User: The target is a PIN domain-containing protein from a Micrarchaeota archaeon: MATKICLDTDVVLDFFKGDMKTVQKIKQYSQADKLCLTSLSYFELLTVIRGSPRWEIVNIVEKMEMLDFDRKAAVRASKIYENAVETHLQLGMRELVIASVCISNKALLLTGKRQPYEGIKGLKFV

The starting design is an 87-residue minibinder: GEEEYERIIREYAEAARKALIEEAKKLGVSESSVDINLNEESFVEEALEYAKKEGLSPEGLREYLEELKEEKVEAFREIQEILRKLQ

In silico complex, binder last:
């Protein structure tokens, strides 16, 4: 069964900008794994990408598996939030949602910045 | 000054765009794909920051930009291959 690799928003942007390290990583994972993104990252991409290339990017991203913030993810998010409160972990809302969706789908997160996610138990990176 | 460096960088951004259009023709993909891969503002910002960080002369900047252009063409080729497989 193929591993789900969830692309954070910054990784998708770096890919389309032609950042070679990011392109090579995505090439590697696209060969044997399942590329995914969260619906939150999709929202963020829709707000950032403007102008003529937007439609091509949207068409491409829509071919990736979309991971939604559903009821199961919401339950996971509540547990992460409770733990963050107990441990005094500073955790942003976007990171909470992305992490909960990734954990719920057993997806590994590919992100350019791990620090905002540090401390979230059950979240795994590539 | 910085204005001369920016002018040099923008000249090479145009050359990079042309090189990417030629690569798109070779690959049989739309020229609109070039707009996805080349963001002139990002290219200018990255190059200017690097030139300042490294203290590049105008000649050093031109050498760096030629290498960067070659990397952008290679990245474009790889991106198109990845996208083809997703479809």

Where do they meet?

Expert: Binder helices 2 and 4 cover a mostly helical target surface, with hydrophobic Phe15, Phe16, Val23, Ile26 and Ile60 flanked by charged Lys27, Glu56 and Lys63. All structures and binding effects here are computed, not measured.

User: The first mutant changes binder aspartate 35 to glycine, asparagine 37 to threonine, serine 42 to valine and glutamate 74 to asparagine. Beneficial, detrimental or neutral?

Expert: Neutral, as predicted, so the start remains the current lead. Positions 35 and 74 let go of target Pro53 and Met20, suggesting those contacts matter little. Position 37 still only grazes the target, and 42 stays clear.

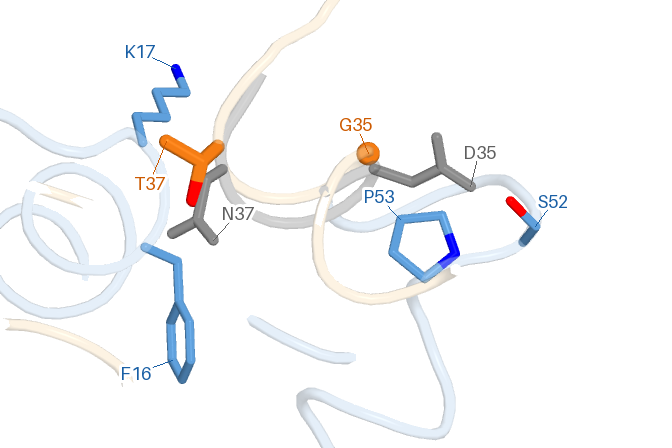
Asparagine 37 to threonine and aspartate 35 to glycine near target Phe16, Lys17 and Pro53, with old side chains gray, new ones orange and target residues blue. Throughout, dashed lines are the polar contacts of just the one model drawn; a bond that most other predictions lack is treated as absent in the text.

User: Would isoleucine 36 to valine, lysine 72 to isoleucine, glutamate 74 to isoleucine and leucine 86 to glutamate bind better or worse?

Expert: Far worse, the model predicts, with no reliable placement. In the lead, Ile36 nestles among target Phe16, Pro53, Glu56 and Ile57, and Lys72 hydrogen-bonds to the target's Lys17 backbone. Valine is shorter and isoleucine's side chain cannot hydrogen-bond, so either could contribute.

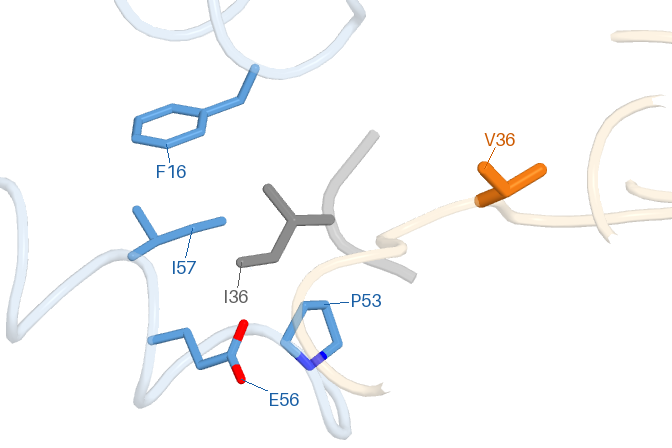
Isoleucine 36 to valine, overlaid on the earlier pose, beside target Phe16, Pro53, Glu56 and Ile57.

User: Are glutamine at 79 and isoleucine at 83, that is, isoleucine 79 to glutamine and leucine 83 to isoleucine, a gain or a loss?

Expert: A predicted gain, and this becomes the lead. Gln79 keeps isoleucine's contacts with target Phe15 and Val23 while adding hydrogen bonds to the Phe15 and Phe16 backbone. Position 83 still touches target Phe15 and Ile60. An amide satisfying backbone groups beside a hydrophobic patch is a plausible cause, though neither swap appears alone.

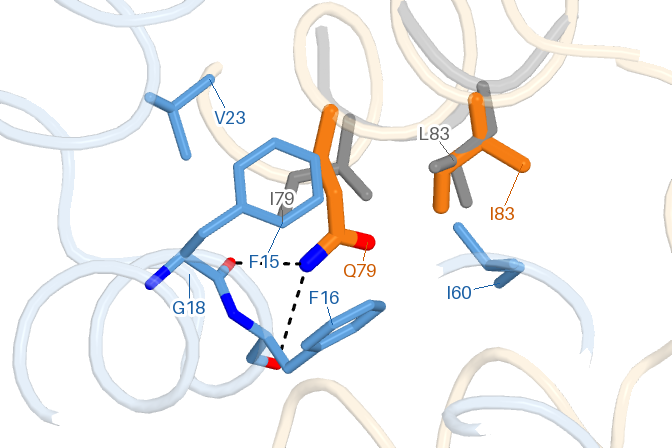
Isoleucine 79 to glutamine and leucine 83 to isoleucine beside target Phe15, Phe16, Val23 and Ile60.

User: How would you label glutamate 74 to glutamine, alanine 75 to threonine, glutamine 79 to valine and leucine 86 to phenylalanine?

Expert: Strongly detrimental in the prediction. Thr75 adds target Val23, Phe86 trades target Met64 for Leu35 and Ile60, and Gln74 leaves target Met20. The backbone hydrogen bonds from binder positions 79 and 72 vanish, which may outweigh the new packing.

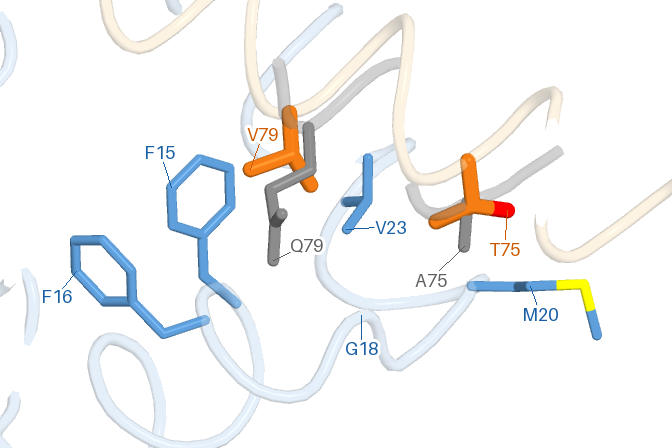
Glutamine 79 to valine and alanine 75 to threonine near target Phe15, Phe16, Met20 and Val23.

User: Is serine 33 to glycine, glutamate 71 to histidine and glutamate 78 to arginine better or worse than the lead?

Expert: Predicted to be much worse, without a dependable pose. Glu71 had rested on target Met20, while the other two made only glancing contact. Arg78 might repel target Lys27, and glycine might loosen helix 2.

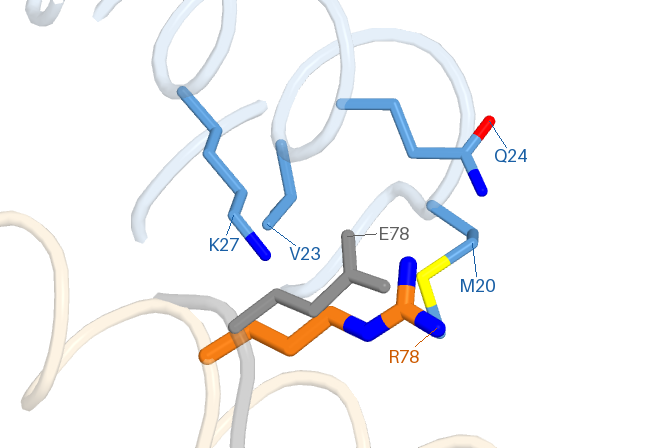
Glutamate 78 to arginine near target Met20, Val23, Gln24 and Lys27.

User: Gain or loss for glutamine 79 to arginine with leucine 86 to glutamine?

Expert: A large predicted loss, with the docking uncertain. Arginine may be too long and charged for Gln79's niche by target Phe15, and Gln86 replaces a hydrophobic partner of target Met64.

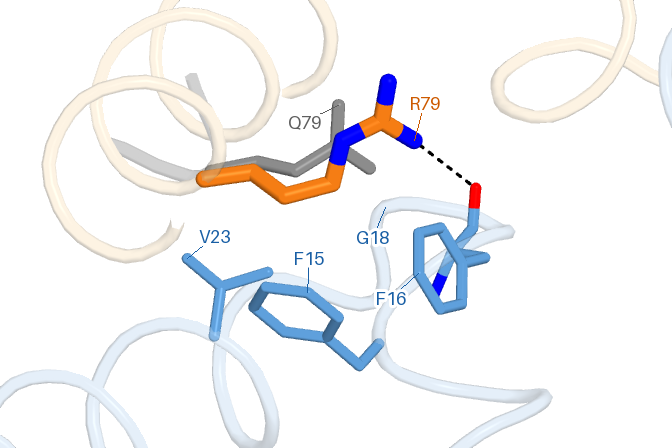
Glutamine 79 to arginine beside target Phe15, Phe16, Gly18 and Val23.

User: Which label fits aspartate 35 to glutamate, lysine 72 to glutamate and glutamine 79 to proline?

Expert: Heavily detrimental, by prediction, and no convincing complex forms. Asp35 was peripheral, but the other swaps remove side chains that bond to the target backbone. Proline may also kink helix 4.

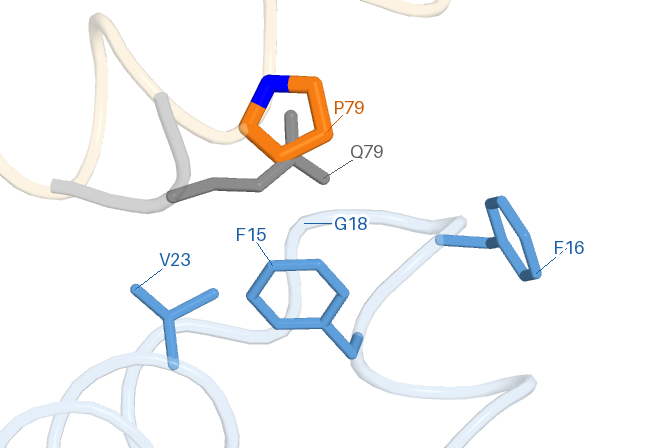
Glutamine 79 to proline beside target Phe15, Phe16, Gly18 and Val23.

User: Better or worse with glutamate 71 to glutamine, alanine 75 to threonine and leucine 86 to tyrosine?

Expert: Better, the model predicts, making this the new lead. Tyr86 spans target Lys63 as well as Met64, Thr75 trades target Met20 for Val23, and Gln71 stays on Met20. Binder Ile83 reaches target Phe16 and binder Lys85 bonds to the target's Ser30 backbone, although Lys72 loses its hydrogen bond. Broader coverage may explain the improvement.

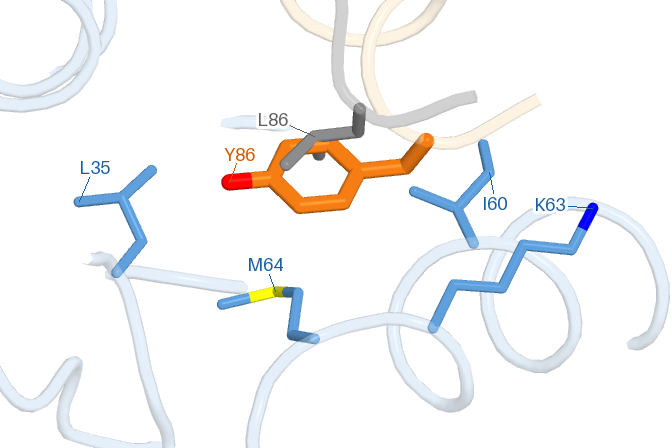
Leucine 86 to tyrosine near target Leu35, Ile60, Lys63 and Met64.

User: Is isoleucine 82 to valine with tyrosine 86 to glutamate a gain or a loss?

Expert: A steep computed loss. Val82 keeps target Phe15, Ile26 and Lys27, but Glu86 abandons target Lys63 and Met64 for Leu35, and binder Ile83 slips off Phe16. A new salt bridge from binder Glu81 to target Lys27 apparently cannot replace the nonpolar coverage.

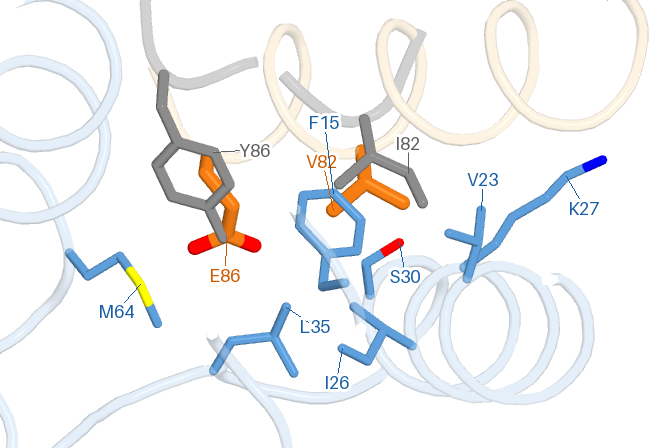
Isoleucine 82 to valine and tyrosine 86 to glutamate near target Phe15, Ile26, Leu35 and Met64.

User: Choose a label for serine 33 to methionine, glutamate 78 to aspartate, glutamine 79 to arginine and isoleucine 82 to arginine.

Expert: Severely detrimental, as modelled, with no trustworthy pose. Gln79 and Ile82 both lay against target Phe15, and arginines would probably crowd that hydrophobic patch with charge near target Lys27, Glu78's salt-bridge partner.

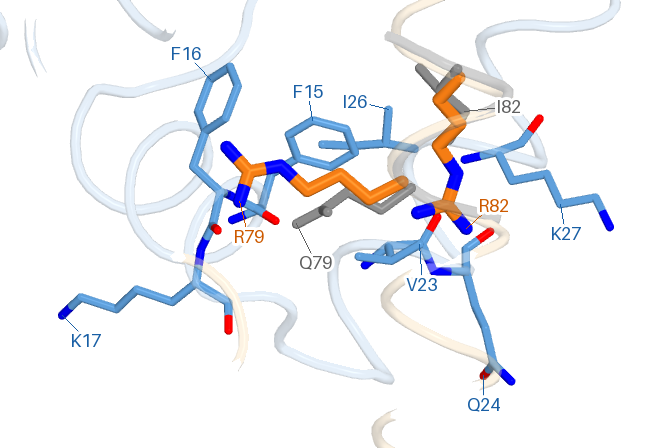
Glutamine 79 to arginine and isoleucine 82 to arginine, overlaid on the earlier pose, near target Phe15, Val23, Ile26 and Lys27.

User: Would glutamine 79 to tyrosine with isoleucine 82 to lysine bind better or worse?

Expert: Far worse, by prediction, and the binder finds no settled position. Tyrosine probably cannot reproduce glutamine's backbone bonds, while lysine brings charge to where isoleucine covered target Phe15 and Ile26.

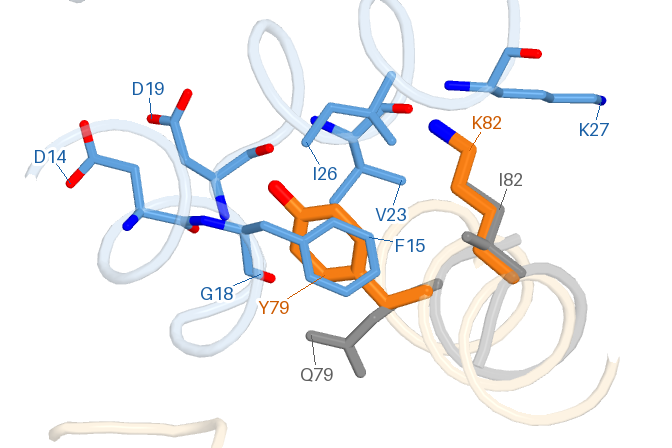
Glutamine 79 to tyrosine and isoleucine 82 to lysine, overlaid on the earlier pose, near target Phe15, Val23, Ile26 and Lys27.

User: Gain or loss for glutamate 3 to serine, serine 32 to isoleucine, serine 42 to aspartate and leucine 68 to tyrosine?

Expert: A predicted gain, carried forward as the lead. Ile32 exchanges a hydrogen bond to target Glu56 for packing against Pro53 and Glu56. Tyr68 reaches target Met20, which leucine did not, and binder Lys72 now bonds to the target backbone at Lys17 and Gly18. Positions 3 and 42 make no lasting contact, so these additions seem the likelier cause.

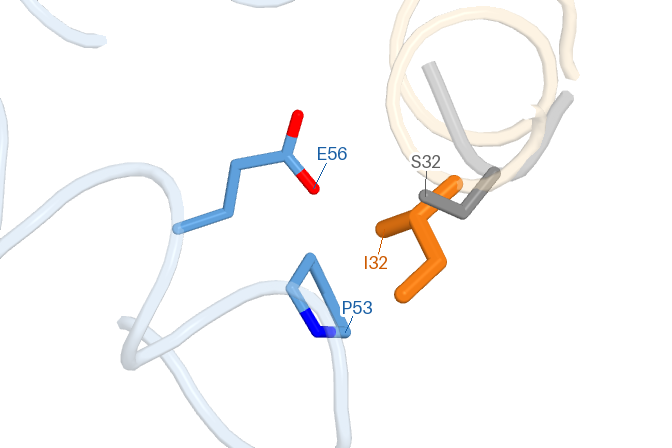
Serine 32 to isoleucine beside target Pro53 and Glu56.

User: What label suits asparagine 37 to threonine, lysine 72 to glutamine and glutamate 78 to aspartate?

Expert: Detrimental, the model predicts. Asp78 preserves the salt bridge to target Lys27 and Thr37 remains marginal. Gln72 still touches target Met20 but loses the backbone bonds, and binder Ser33 loses its hydrogen bond to target Glu56.

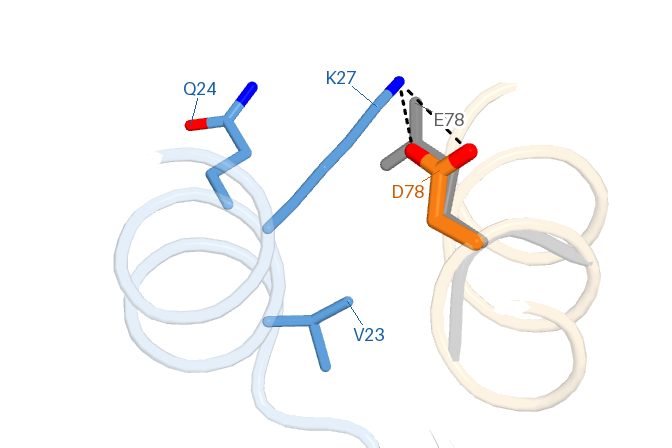
Glutamate 78 to aspartate near target Val23, Gln24 and Lys27.

User: Better or worse than the lead with just asparagine 37 to threonine and lysine 72 to glutamine?

Expert: Worse in the prediction, so the drop does not require Asp78. Thr37 changes little, while Gln72 again misses the target backbone at Lys17 and Gly18.

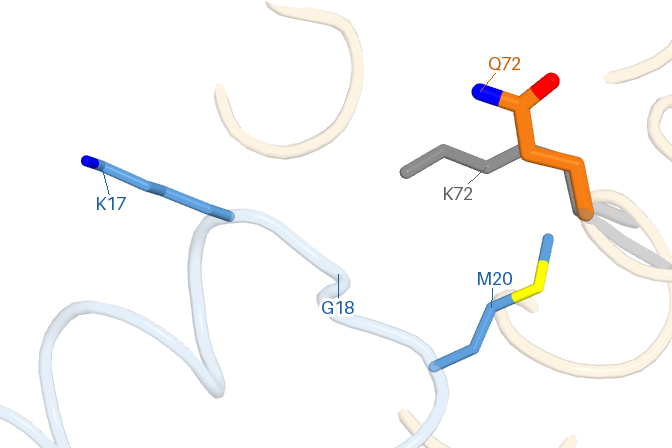
Lysine 72 to glutamine beside target Lys17, Gly18 and Met20.

User: Is glutamate 22 to lysine with lysine 72 to glutamine a gain or a loss?

Expert: A computed loss. Binder position 22 lies away from the interface, and the bonds from positions 72 and 33 disappear. Gln72 is common to these three mutants, suggesting that lysine's reach and charged tip matter.

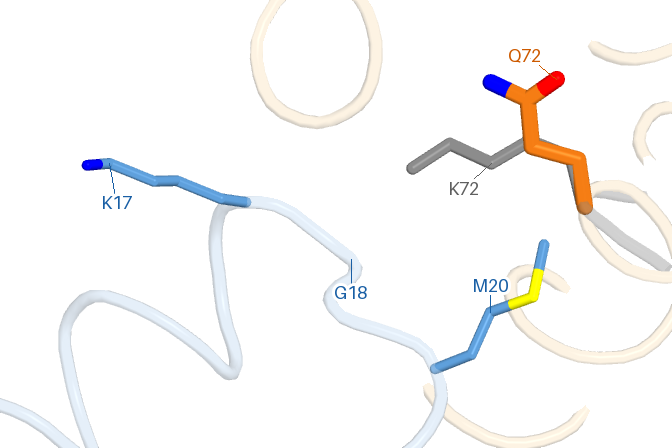
Lysine 72 to glutamine near target Lys17, Gly18 and Met20.

User: Which label for isoleucine 36 to threonine, glutamate 78 to alanine, isoleucine 82 to tyrosine and tyrosine 86 to phenylalanine?

Expert: Sharply detrimental, as predicted, and the binder shifts. Thr36 loses target Pro53 and Ile57, Ala78 forfeits the salt bridge, and binder Lys72 and Lys85 lose their backbone bonds. Tyr82 reaches target Ser30 and Leu35, and Phe86 adds target Ile60 and a backbone bond to Lys63, apparently without compensating.

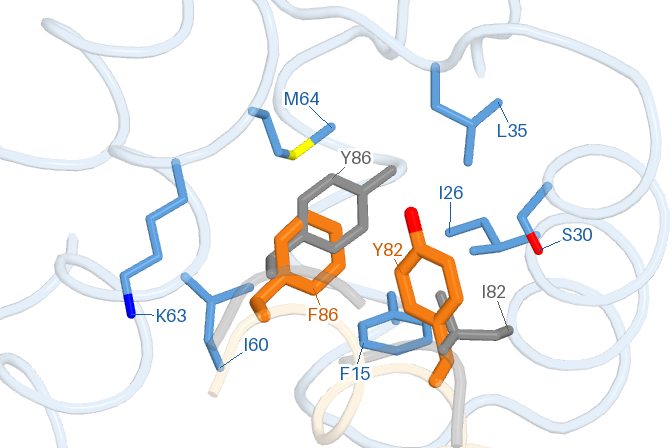
Isoleucine 82 to tyrosine and tyrosine 86 to phenylalanine near target Phe15, Ile26, Leu35, Ile60 and Lys63.

User: Better or worse with lysine 72 to glutamine, glutamine 79 to isoleucine and tyrosine 86 to leucine?

Expert: Much worse, the model predicts, with no credible docking. The lead's hydrogen bonds to the target backbone from Phe15 to Gly18 rely on Lys72 and Gln79, and the ring covering target Lys63 and Met64 goes too.

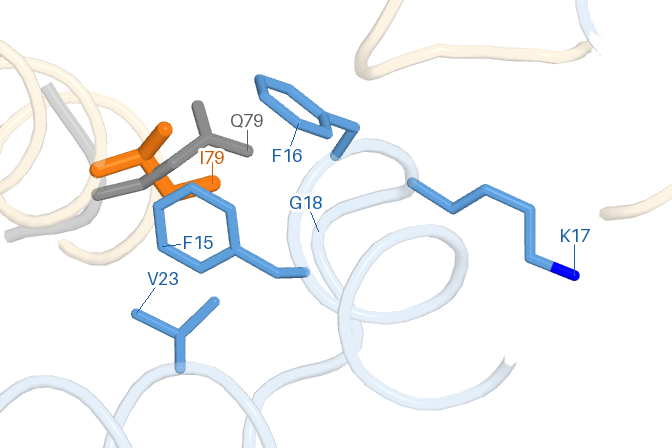
Glutamine 79 to isoleucine beside target Phe15, Phe16, Gly18 and Val23.

User: Which design is best overall?

Expert: The current lead, which has a confident modelled interface and is predicted to bind far better than the start: GESEYERIIREYAEAARKALIEEAKKLGVSEISVDINLNEEDFVEEALEYAKKEGLSPEGLREYLEEYKEQKVETFREQQEIIRKYQ

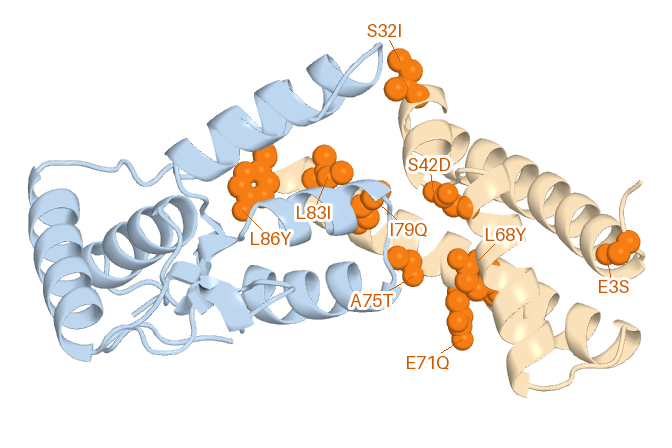
The final complex, with the target pale blue, the binder pale orange and side chains that differ from the start as orange spheres.

User: What does this target want from a binder?

Expert: The predictions favor hydrogen bonds to its backbone from Phe15 to Gly18, supplied by binder Gln79 and Lys72. Around these they favor aliphatic side chains: binder Ile82 and Ile83 over target Phe15, and Ile32 and Ile36 around target Pro53. At the edges, binder Tyr68 covers target Met20, Tyr86 covers target Lys63 and Met64, and an acid at 78 pairs with target Lys27.

They disfavor replacing Gln79 or Lys72, shrinking Ile36, putting positive charge at 78 or 82, and putting glutamate at 86. Since the swaps come in groups, each single-position preference remains an inference.